The target is a surface-adhesin protein E-like domain-containing protein from Enterobacterales.

Target sequence: MKFPLWLMFFLLTGCALKNTTSPDTPAKKPAGLIKLLSDDHAINYADLRMVSMYQGNSHLRRFYTINNYKETKRISSQPPVYVNSSRMINVINCDKNQRSVMGWTLFTKPYAEGDIIYAKPDIGQWESFPPKSIIGMLAQLVCKIPADRLNPEPGQDIRKPLLDN

Starting nanobody sequence, with both chains numbered sequentially as shown: QVQLQESGGGLVQAGGSLRVSCAASGRTISLYNMAWFRQAPGKEREFLAAMGWAGSTDYGDSVRGRFTISRDYAKNSVDLQLDGLRPEDTAVYYCAARLGPMLRRGAESYEYWGQGTQVTVSS

In silico complex, binder last:
Amino acid sequence: MKFPLWLMFFLLTGCALKNTTSPDTPAKKPAGLIKLLSDDHAINYADLRMVSMYQGNSHLRRFYTINNYKETKRISSQPPVYVNSSRMINVINCDKNQRSVMGWTLFTKPYAEGDIIYAKPDIGQWESFPPKSIIGMLAQLVCKIPADRLNPEPGQDIRKPLLDN
Amino acid sequence: QVQLQESGGGLVQAGGSLRVSCAASGRTISLYNMAWFRQAPGKEREFLAAMGWAGSTDYGDSVRGRFTISRDYAKNSVDLQLDGLRPEDTAVYYCAARLGPMLRRGAESYEYWGQGTQVTVSS
Repeated sequence: MKFPLWLMFFLLTGCALKNTTSPDTPAKKPAGLIKLLSDDHAINYADLRMVSMYQGNSHLRRFYTINNYKETKRISSQPPVYVNSSRMINVINCDKNQRSVMGWTLFTKPYAEGDIIYAKPDIGQWESFPPKSIIGMLAQLVCKIPADRLNPEPGQDIRKPLLDN
Repeated sequence: QVQLQESGGGLVQAGGSLRVSCAASGRTISLYNMAWFRQAPGKEREFLAAMGWAGSTDYGDSVRGRFTISRDYAKNSVDLQLDGLRPEDTAVYYCAARLGPMLRRGAESYEYWGQGTQVTVSS
């Protein structure tokens, strides 16, 4: 009954997805991930377990967000490599209420687990956000942490990605 | 590297429709966020639309509801359907690509660019 209504000719374009392929349940969600939103393509989480300064600046707050993709996508055929999640470095400027994504990593398993596929710095573009947005709520949370209670800023990840060319 | 080539531009009357296409070569675009921009003489480059490699879309406010981005994975291409065209839509239309998980509106975020195709809308 529900299945036929999902068979639009459009691949993955967002009706009530009848091709529910998502590997959403096999992996256990790590403690401390806060679900931010879900759309037809991904479930987005914030990881607030490790909020730190960015480059030693107490007015900049660094934390991860994670996309768990609802459909696995093959990105290499030889060797076969599949993406199931990505992780982004978010930085909030608490003085200007701006956010930037400073880097990202693709992973073979949900929740930023498994092997690293690609990891790249990104061009940090500062963007304002509405105070009553999801990012606005995150900013209030991370900006309230006293600087002396922040976690150490994570070091450079030295693991070799599967696809670095 | 990825090489991008736009086509499908031309002259069209106001209220008309046009489809511009971006063919990619060198690598498949399946990992790339694809975007369309336009630039009229003397104006800043304007973000029109983007489609993420996982299927998410974003549209600029001036074109939301009129323009539609789509991909053809078999042809390794991305198209922009331009409906309800107005004289102010006259511009060179550029295709762009970036690797990564986030859609971006800023042109500086895109690594690869086509050479553009002219769209001219007469009144």

All structures and outcomes here are computed predictions, untested by experiment.

## Mutant 1: P101R

The binding prediction for P101R is a loss against the starting design, which serves as the parent sequence. Binder P101, in CDR3, rests against target S86, M88 and W104. With arginine there, the nanobody cannot be placed reliably on the target. A long, charged side chain probably fits poorly where a compact ring meets a largely nonpolar surface.

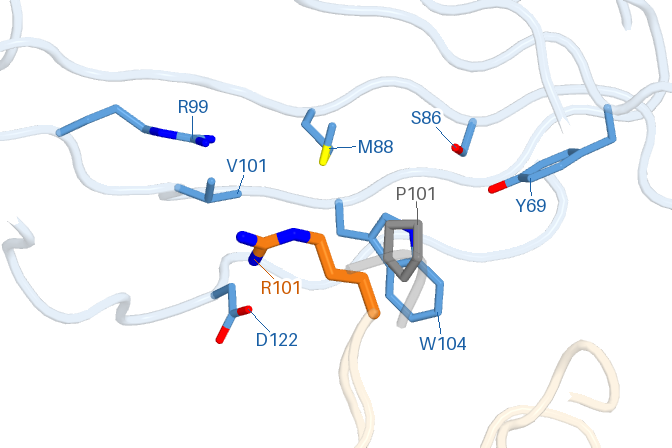
P101R near target S86, M88 and W104, with the old side chain in gray, the new one in orange and target residues in blue. In every panel, a dashed line is a polar contact in that particular model; the text follows the consensus of the predictions, so the two can differ.

## Mutant 2: A54P

Given A54P, the mutant is expected to fall short of the parent sequence in binding. In CDR2, binder A54 touches target Y69 and hydrogen-bonds through its backbone to target H41. The mutant has no dependable modeled pose. Proline restricts the backbone and removes its amide hydrogen, either of which could upset this turn.

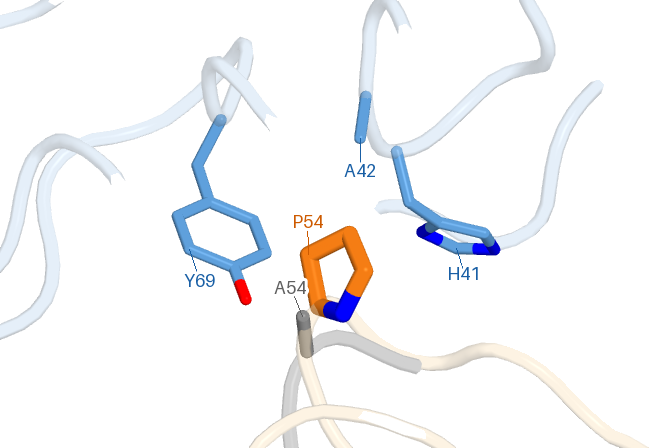
A54P overlaid on the parent's pose, beside target H41, A42 and Y69.

## Mutant 3: G106Q

The G106Q mutant is classed as reducing predicted affinity. Binder G106, in CDR3, only grazes target Q125, yet glutamine leaves the binding geometry uncertain. So slight a contact does not explain the loss.

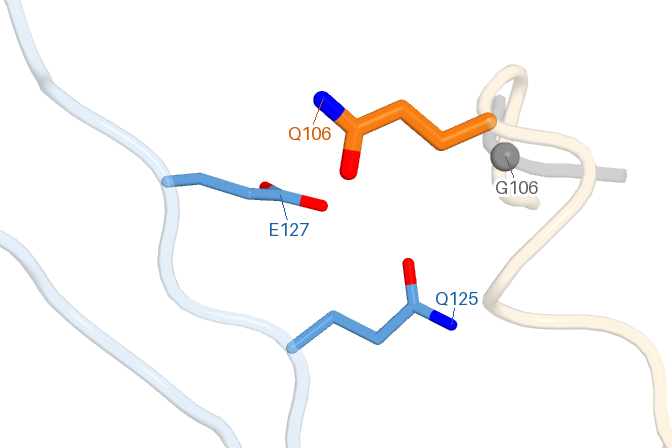
G106Q with target Q125 and E127.

## Mutant 4: G100D

Modeling suggests that G100D loosens binding relative to the parent sequence. Binder G100 lies just within reach of target W104, and no convincing complex emerges with aspartate. The replacement may crowd CDR3 or force a charge against the aromatic ring, although repulsion from nearby target D122 is also possible.

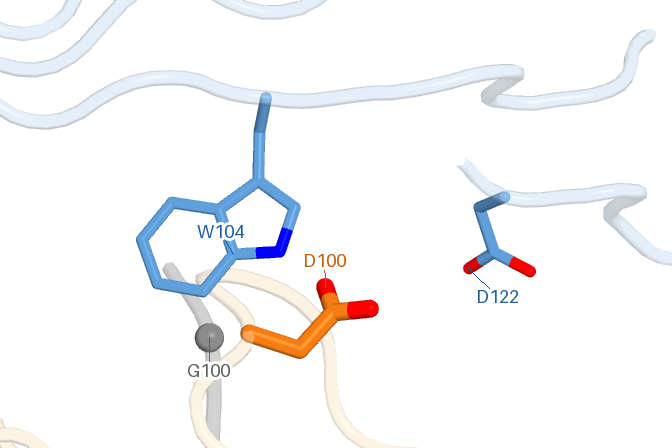
G100D with target W104 and D122.

## Mutant 5: S56I

S56I is predicted to weaken binding. Binder S56 makes only marginal contact with target H41, and the isoleucine mutant has no well-defined placement. A branched, nonpolar side chain may suit this part of CDR2 less than a small polar one, but the contacts do not establish a cause.

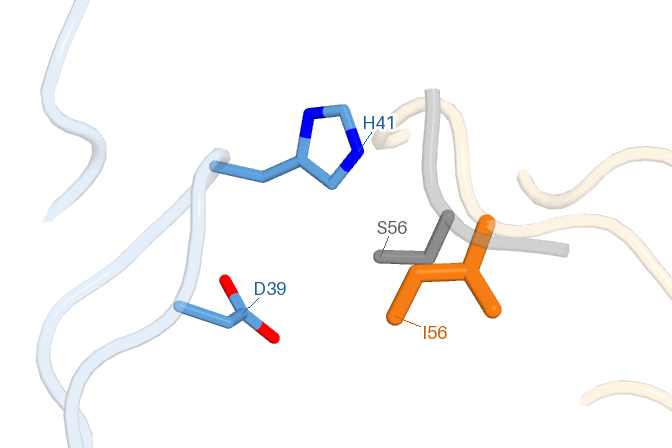
S56I beside target D39 and H41.

## Mutant 6: P101F

The computed binding call for P101F is a loss. Proline's packing against target S86, M88 and W104 gives way to an unresolved pose. Since nonpolar phenylalanine falls short as arginine does, charge cannot be the whole problem at binder position 101. Limited room, or a need for proline's backbone constraint, would fit both results.

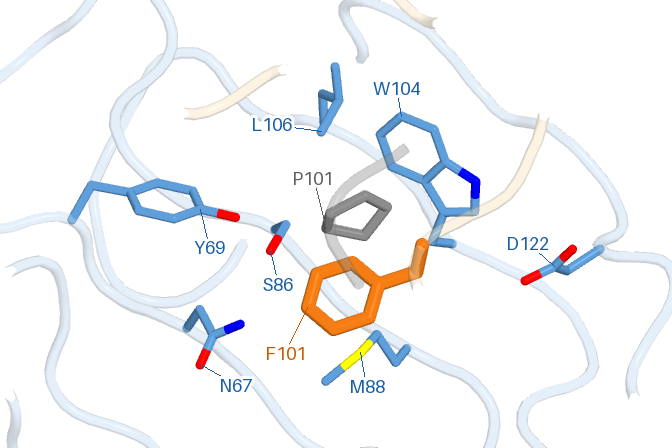
P101F among target residues including Y69, S86, M88 and W104.

## Mutant 7: G106H

With G106H, the mutant is expected to bind about as well as the parent sequence, which is retained. Histidine keeps glycine's glancing contact with target Q125 and also brushes target E127, while binder E108 loses its hydrogen bond to Q125. Position 106 can evidently hold a larger residue in the model, though why histidine is tolerated and glutamine is not remains unclear.

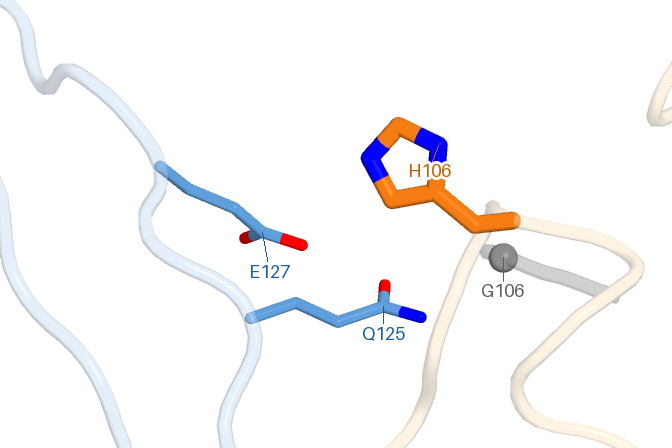
G106H with target Q125 and E127.

## Mutant 8: L31S

L31S is classed as strongly affinity-reducing in the prediction. Binder L31, in CDR1, lies against target I75, and with serine no trustworthy pose is found. Serine is shorter and polar, so the likely cause is the loss of a hydrophobic contact that helps seat the loop.

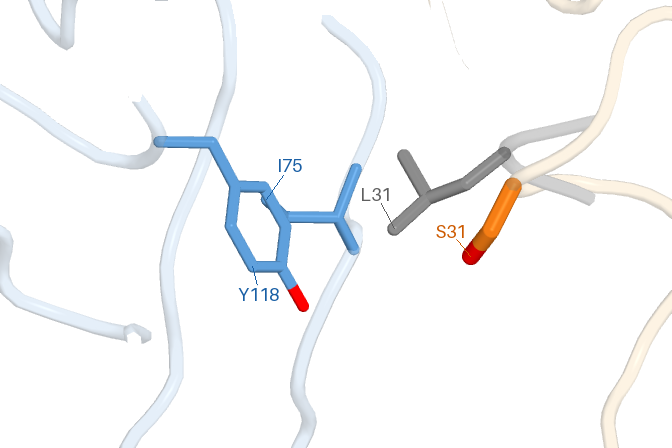
L31S overlaid on the parent's pose, near target I75 and Y118.

## Mutant 9: L99S

The modeled complex suggests that L99S leaves binding about unchanged, and the replacement is not kept. Binder L99 packs against target W104, whereas serine, in a shifted pose, contacts and hydrogen-bonds to target Y118 and K120. Binder W53 trades packing against target K73 for target W104 and L106, binder P101 reaches target V101, and binder E108 loses its hydrogen bond to target Q125. These gains and losses appear to cancel.

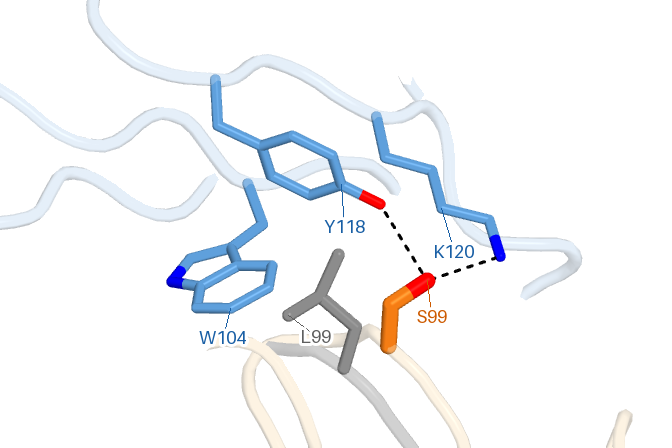
L99S with target W104, Y118 and K120.

## Mutant 10: S30L

S30L improves predicted binding, and this mutant becomes the parent sequence. Binder S30 scarcely reaches target K73, while leucine settles against target I75. The nanobody also moves, bringing its L31 onto target L106 and Y118 and its W53 onto target W104.

The salt bridges from binder R104 to target D122 and from binder E111 to target K120 disappear, as does the hydrogen bond from binder E108 to target Q125. Broader nonpolar packing seems to outweigh these polar contacts, which often contribute little when exposed to water.

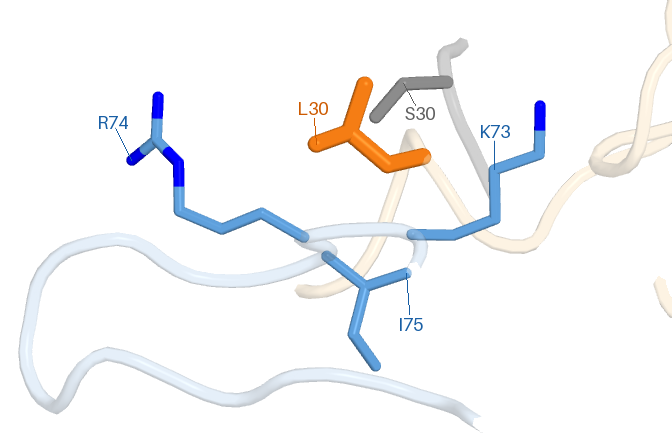
S30L beside target K73, R74 and I75.

## Mutant 11: G55S

The binding prediction for G55S is a large loss against the new parent sequence. Binder G55 only skims target H41, but the serine mutant cannot be positioned with confidence. Glycine allows backbone angles that other residues disfavor, so the CDR2 turn may depend on it, or there may be no room for a side chain.

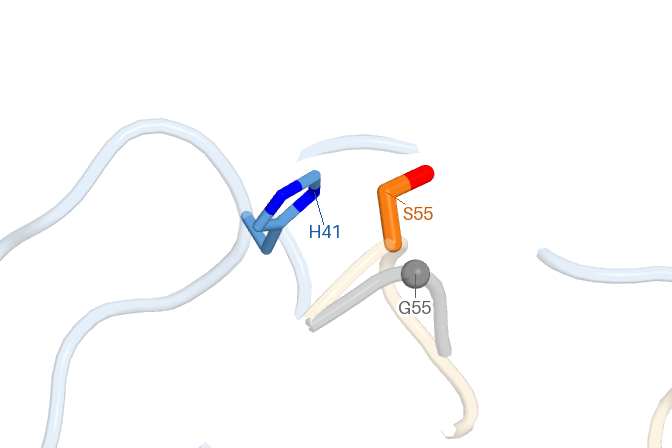
G55S overlaid on the parent's pose, next to target H41.

## Mutant 12: P101V

Given P101V, binding is expected to fall far short of the parent sequence. Binder P101 now sits against target M88 and W104, and valine yields no reliable complex. Valine is nonpolar and close to proline in size, so excess bulk cannot explain every loss at this position. The ring's particular shape, or its hold on the CDR3 backbone, better accounts for arginine, phenylalanine and valine together.

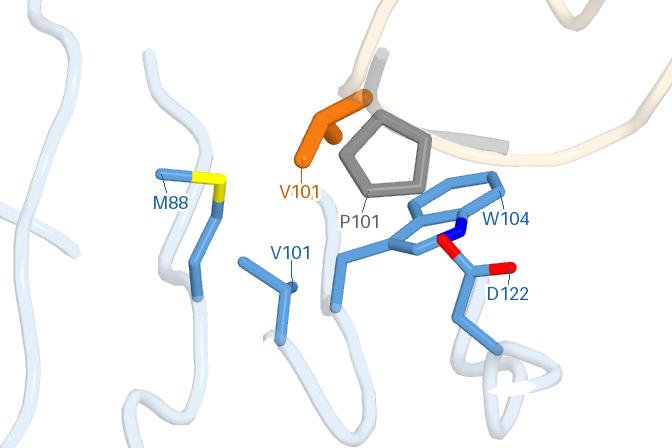
Binder replacement P101V with target M88, V101, W104 and D122.

## Mutant 13: T28L

The T28L mutant is classed as greatly enhancing predicted affinity, and the parent sequence becomes T28L/S30L. Binder T28 already contacts target L163. Leucine keeps that contact and extends to target Y118, which binder L31 also touches, plausibly completing a hydrophobic cluster around CDR1. Elsewhere, binder G55 gains a backbone hydrogen bond to target H41, and binder P101 meets target I123.

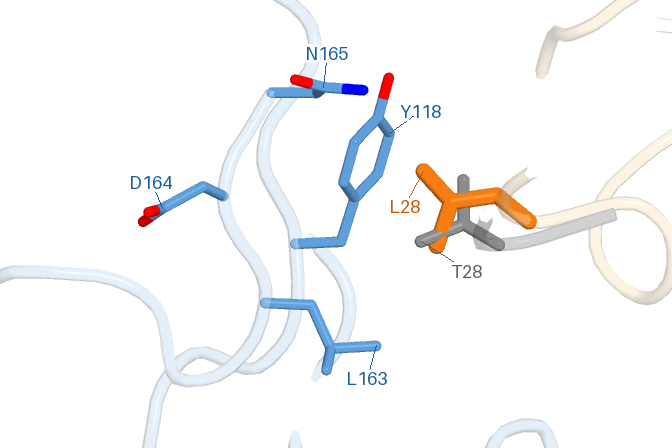
T28L with target Y118, L163, D164 and N165.

## Mutant 14: L31G

The modeled complex suggests that L31G greatly loosens binding. Binder L31 nestles among target I75, L106 and Y118, whereas glycine retains only a faint contact with I75. The pose shifts: binder L28 leaves target Y118, binder P101 leaves target I123, and binder R27 loses its hydrogen bond to the backbone of target D164. Together with L31S, this points to L31 as an anchor that also positions its neighbors.

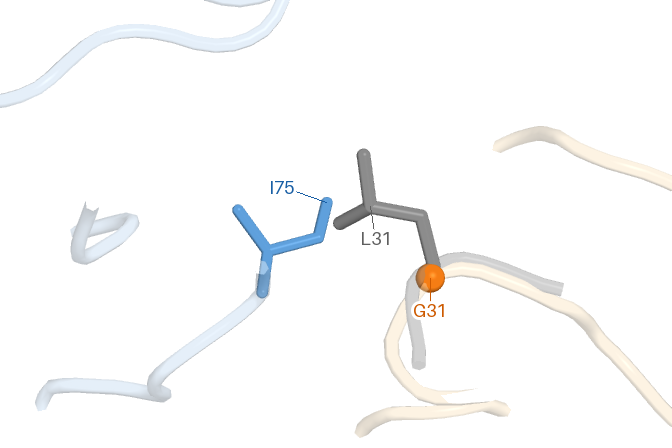
L31G near target I75, with the parent binder overlaid on the mutant's pose.

## Mutant 15: L30D

L30D is predicted to improve binding and is carried forward, making the parent sequence T28L/S30D relative to the start. Aspartate preserves leucine's contact with target I75 and adds hydrogen bonds to the backbone and side chain of target S76, although binder P101 loses touch with target I123. Position 30 appears to lie at the rim of the hydrophobic patch, where a carboxylate can find polar partners without giving up packing.

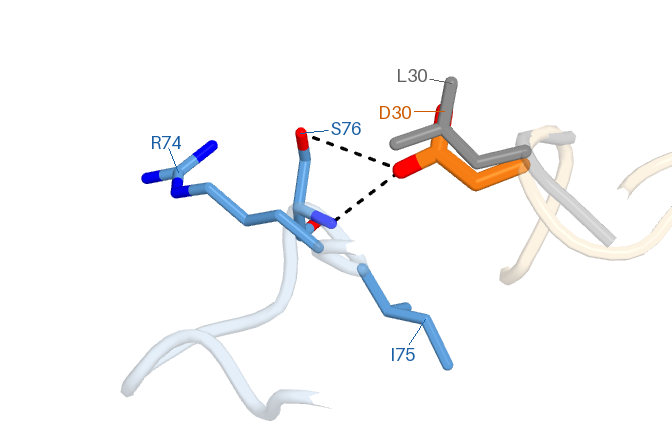
L30D beside target R74, I75 and S76.

## Mutant 16: L28F

The computed binding call for L28F is a large loss. Phenylalanine stays on target L163 but contacts target N165 in place of Y118, and binder D30 loses its hydrogen bonds to target S76. Target K120 gains a hydrogen bond from the backbone of binder L99 and a salt bridge with binder E111, which evidently do not compensate. The larger, flat ring probably cannot fit where leucine does and disturbs the adjoining part of CDR1.

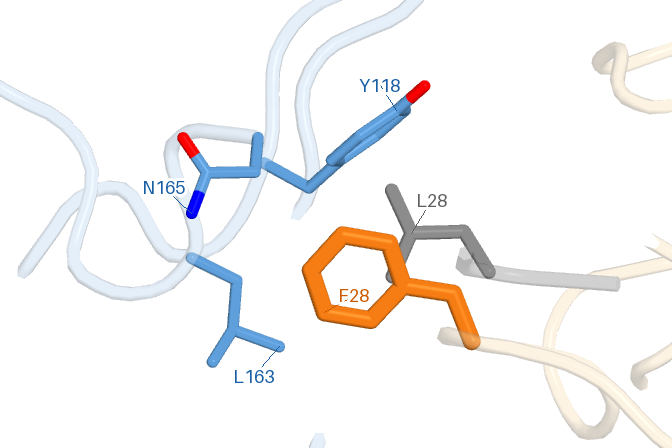
L28F with target Y118, L163 and N165.

## Mutant 17: D30M

With D30M, the mutant is expected to bind less well than the parent sequence. Methionine still lies against target I75, but the hydrogen bonds to target S76 are gone. New packing appears between binder R27 and target N165, binder P101 and target I123, and binder M102 and target R99, without making up the difference. Both leucine and methionine trail aspartate, which supports the S76 bonds as the source of its advantage.

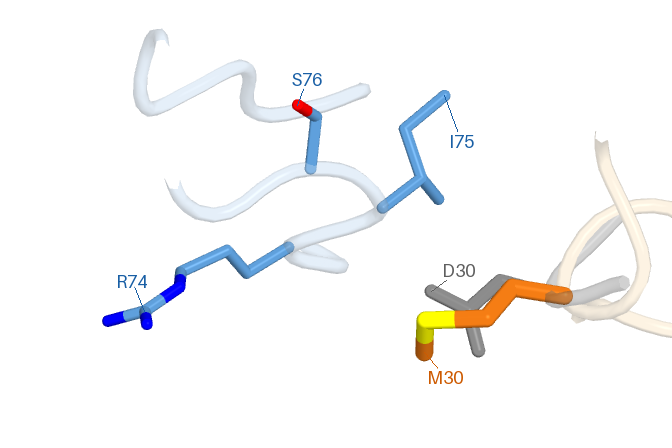
D30M beside target R74, I75 and S76.

## The resulting design

The best design overall is T28L/S30D, which has a confidently modeled interface and is predicted to bind far better than the starting nanobody.

Final sequence: QVQLQESGGGLVQAGGSLRVSCAASGRLIDLYNMAWFRQAPGKEREFLAAMGWAGSTDYGDSVRGRFTISRDYAKNSVDLQLDGLRPEDTAVYYCAARLGPMLRRGAESYEYWGQGTQVTVSS

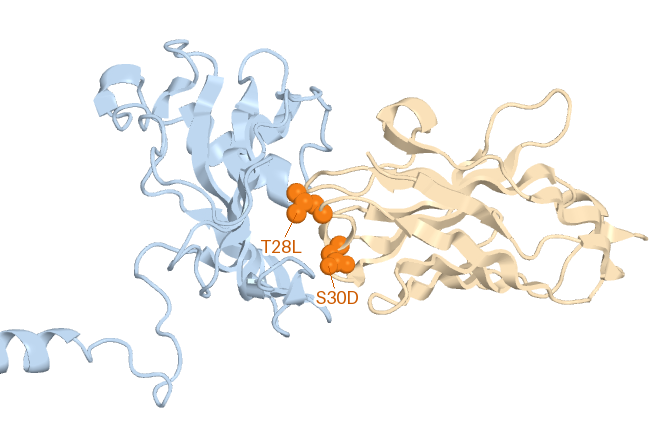
The whole final complex, with the target in pale blue, the binder in pale orange and the side chains changed by T28L/S30D as orange spheres.

The predictions favor a CDR1 that covers the hydrophobic patch formed by target I75, L106, Y118 and L163. Leucine suits binder position 31, and at position 28 it spans target Y118 and L163 where threonine and phenylalanine do not. Binder position 30 does best with aspartate, which touches target I75 while hydrogen-bonding to S76.

CDR2 and CDR3 are favored as they stand. In the final model, the large aromatic side chain of binder W53 contacts target Y69, K73, V83, W104 and L106, and the backbones of binder A54 and G55 bond to target K73 and H41, respectively. Binder P101 rests on target M88 and W104, binder M102 on target V101, and binder L99 on target Y118 and K120. Salt bridges join binder R98 to target D122 and binder R104 to target E127. Binder W53, R98, M102 and R104 are never replaced, so their importance is inferred from contacts alone.

On the binder, the predictions argue against shrinking L31, putting phenylalanine at 28, or trading D30 for a nonpolar residue. They also favor keeping proline at 101 and the small residues A54, G55, S56 and G100, even where these hardly touch the target. An extra salt bridge elsewhere appears to be a poor exchange for well-fitted CDR1 packing and the hydrogen bonds to target S76.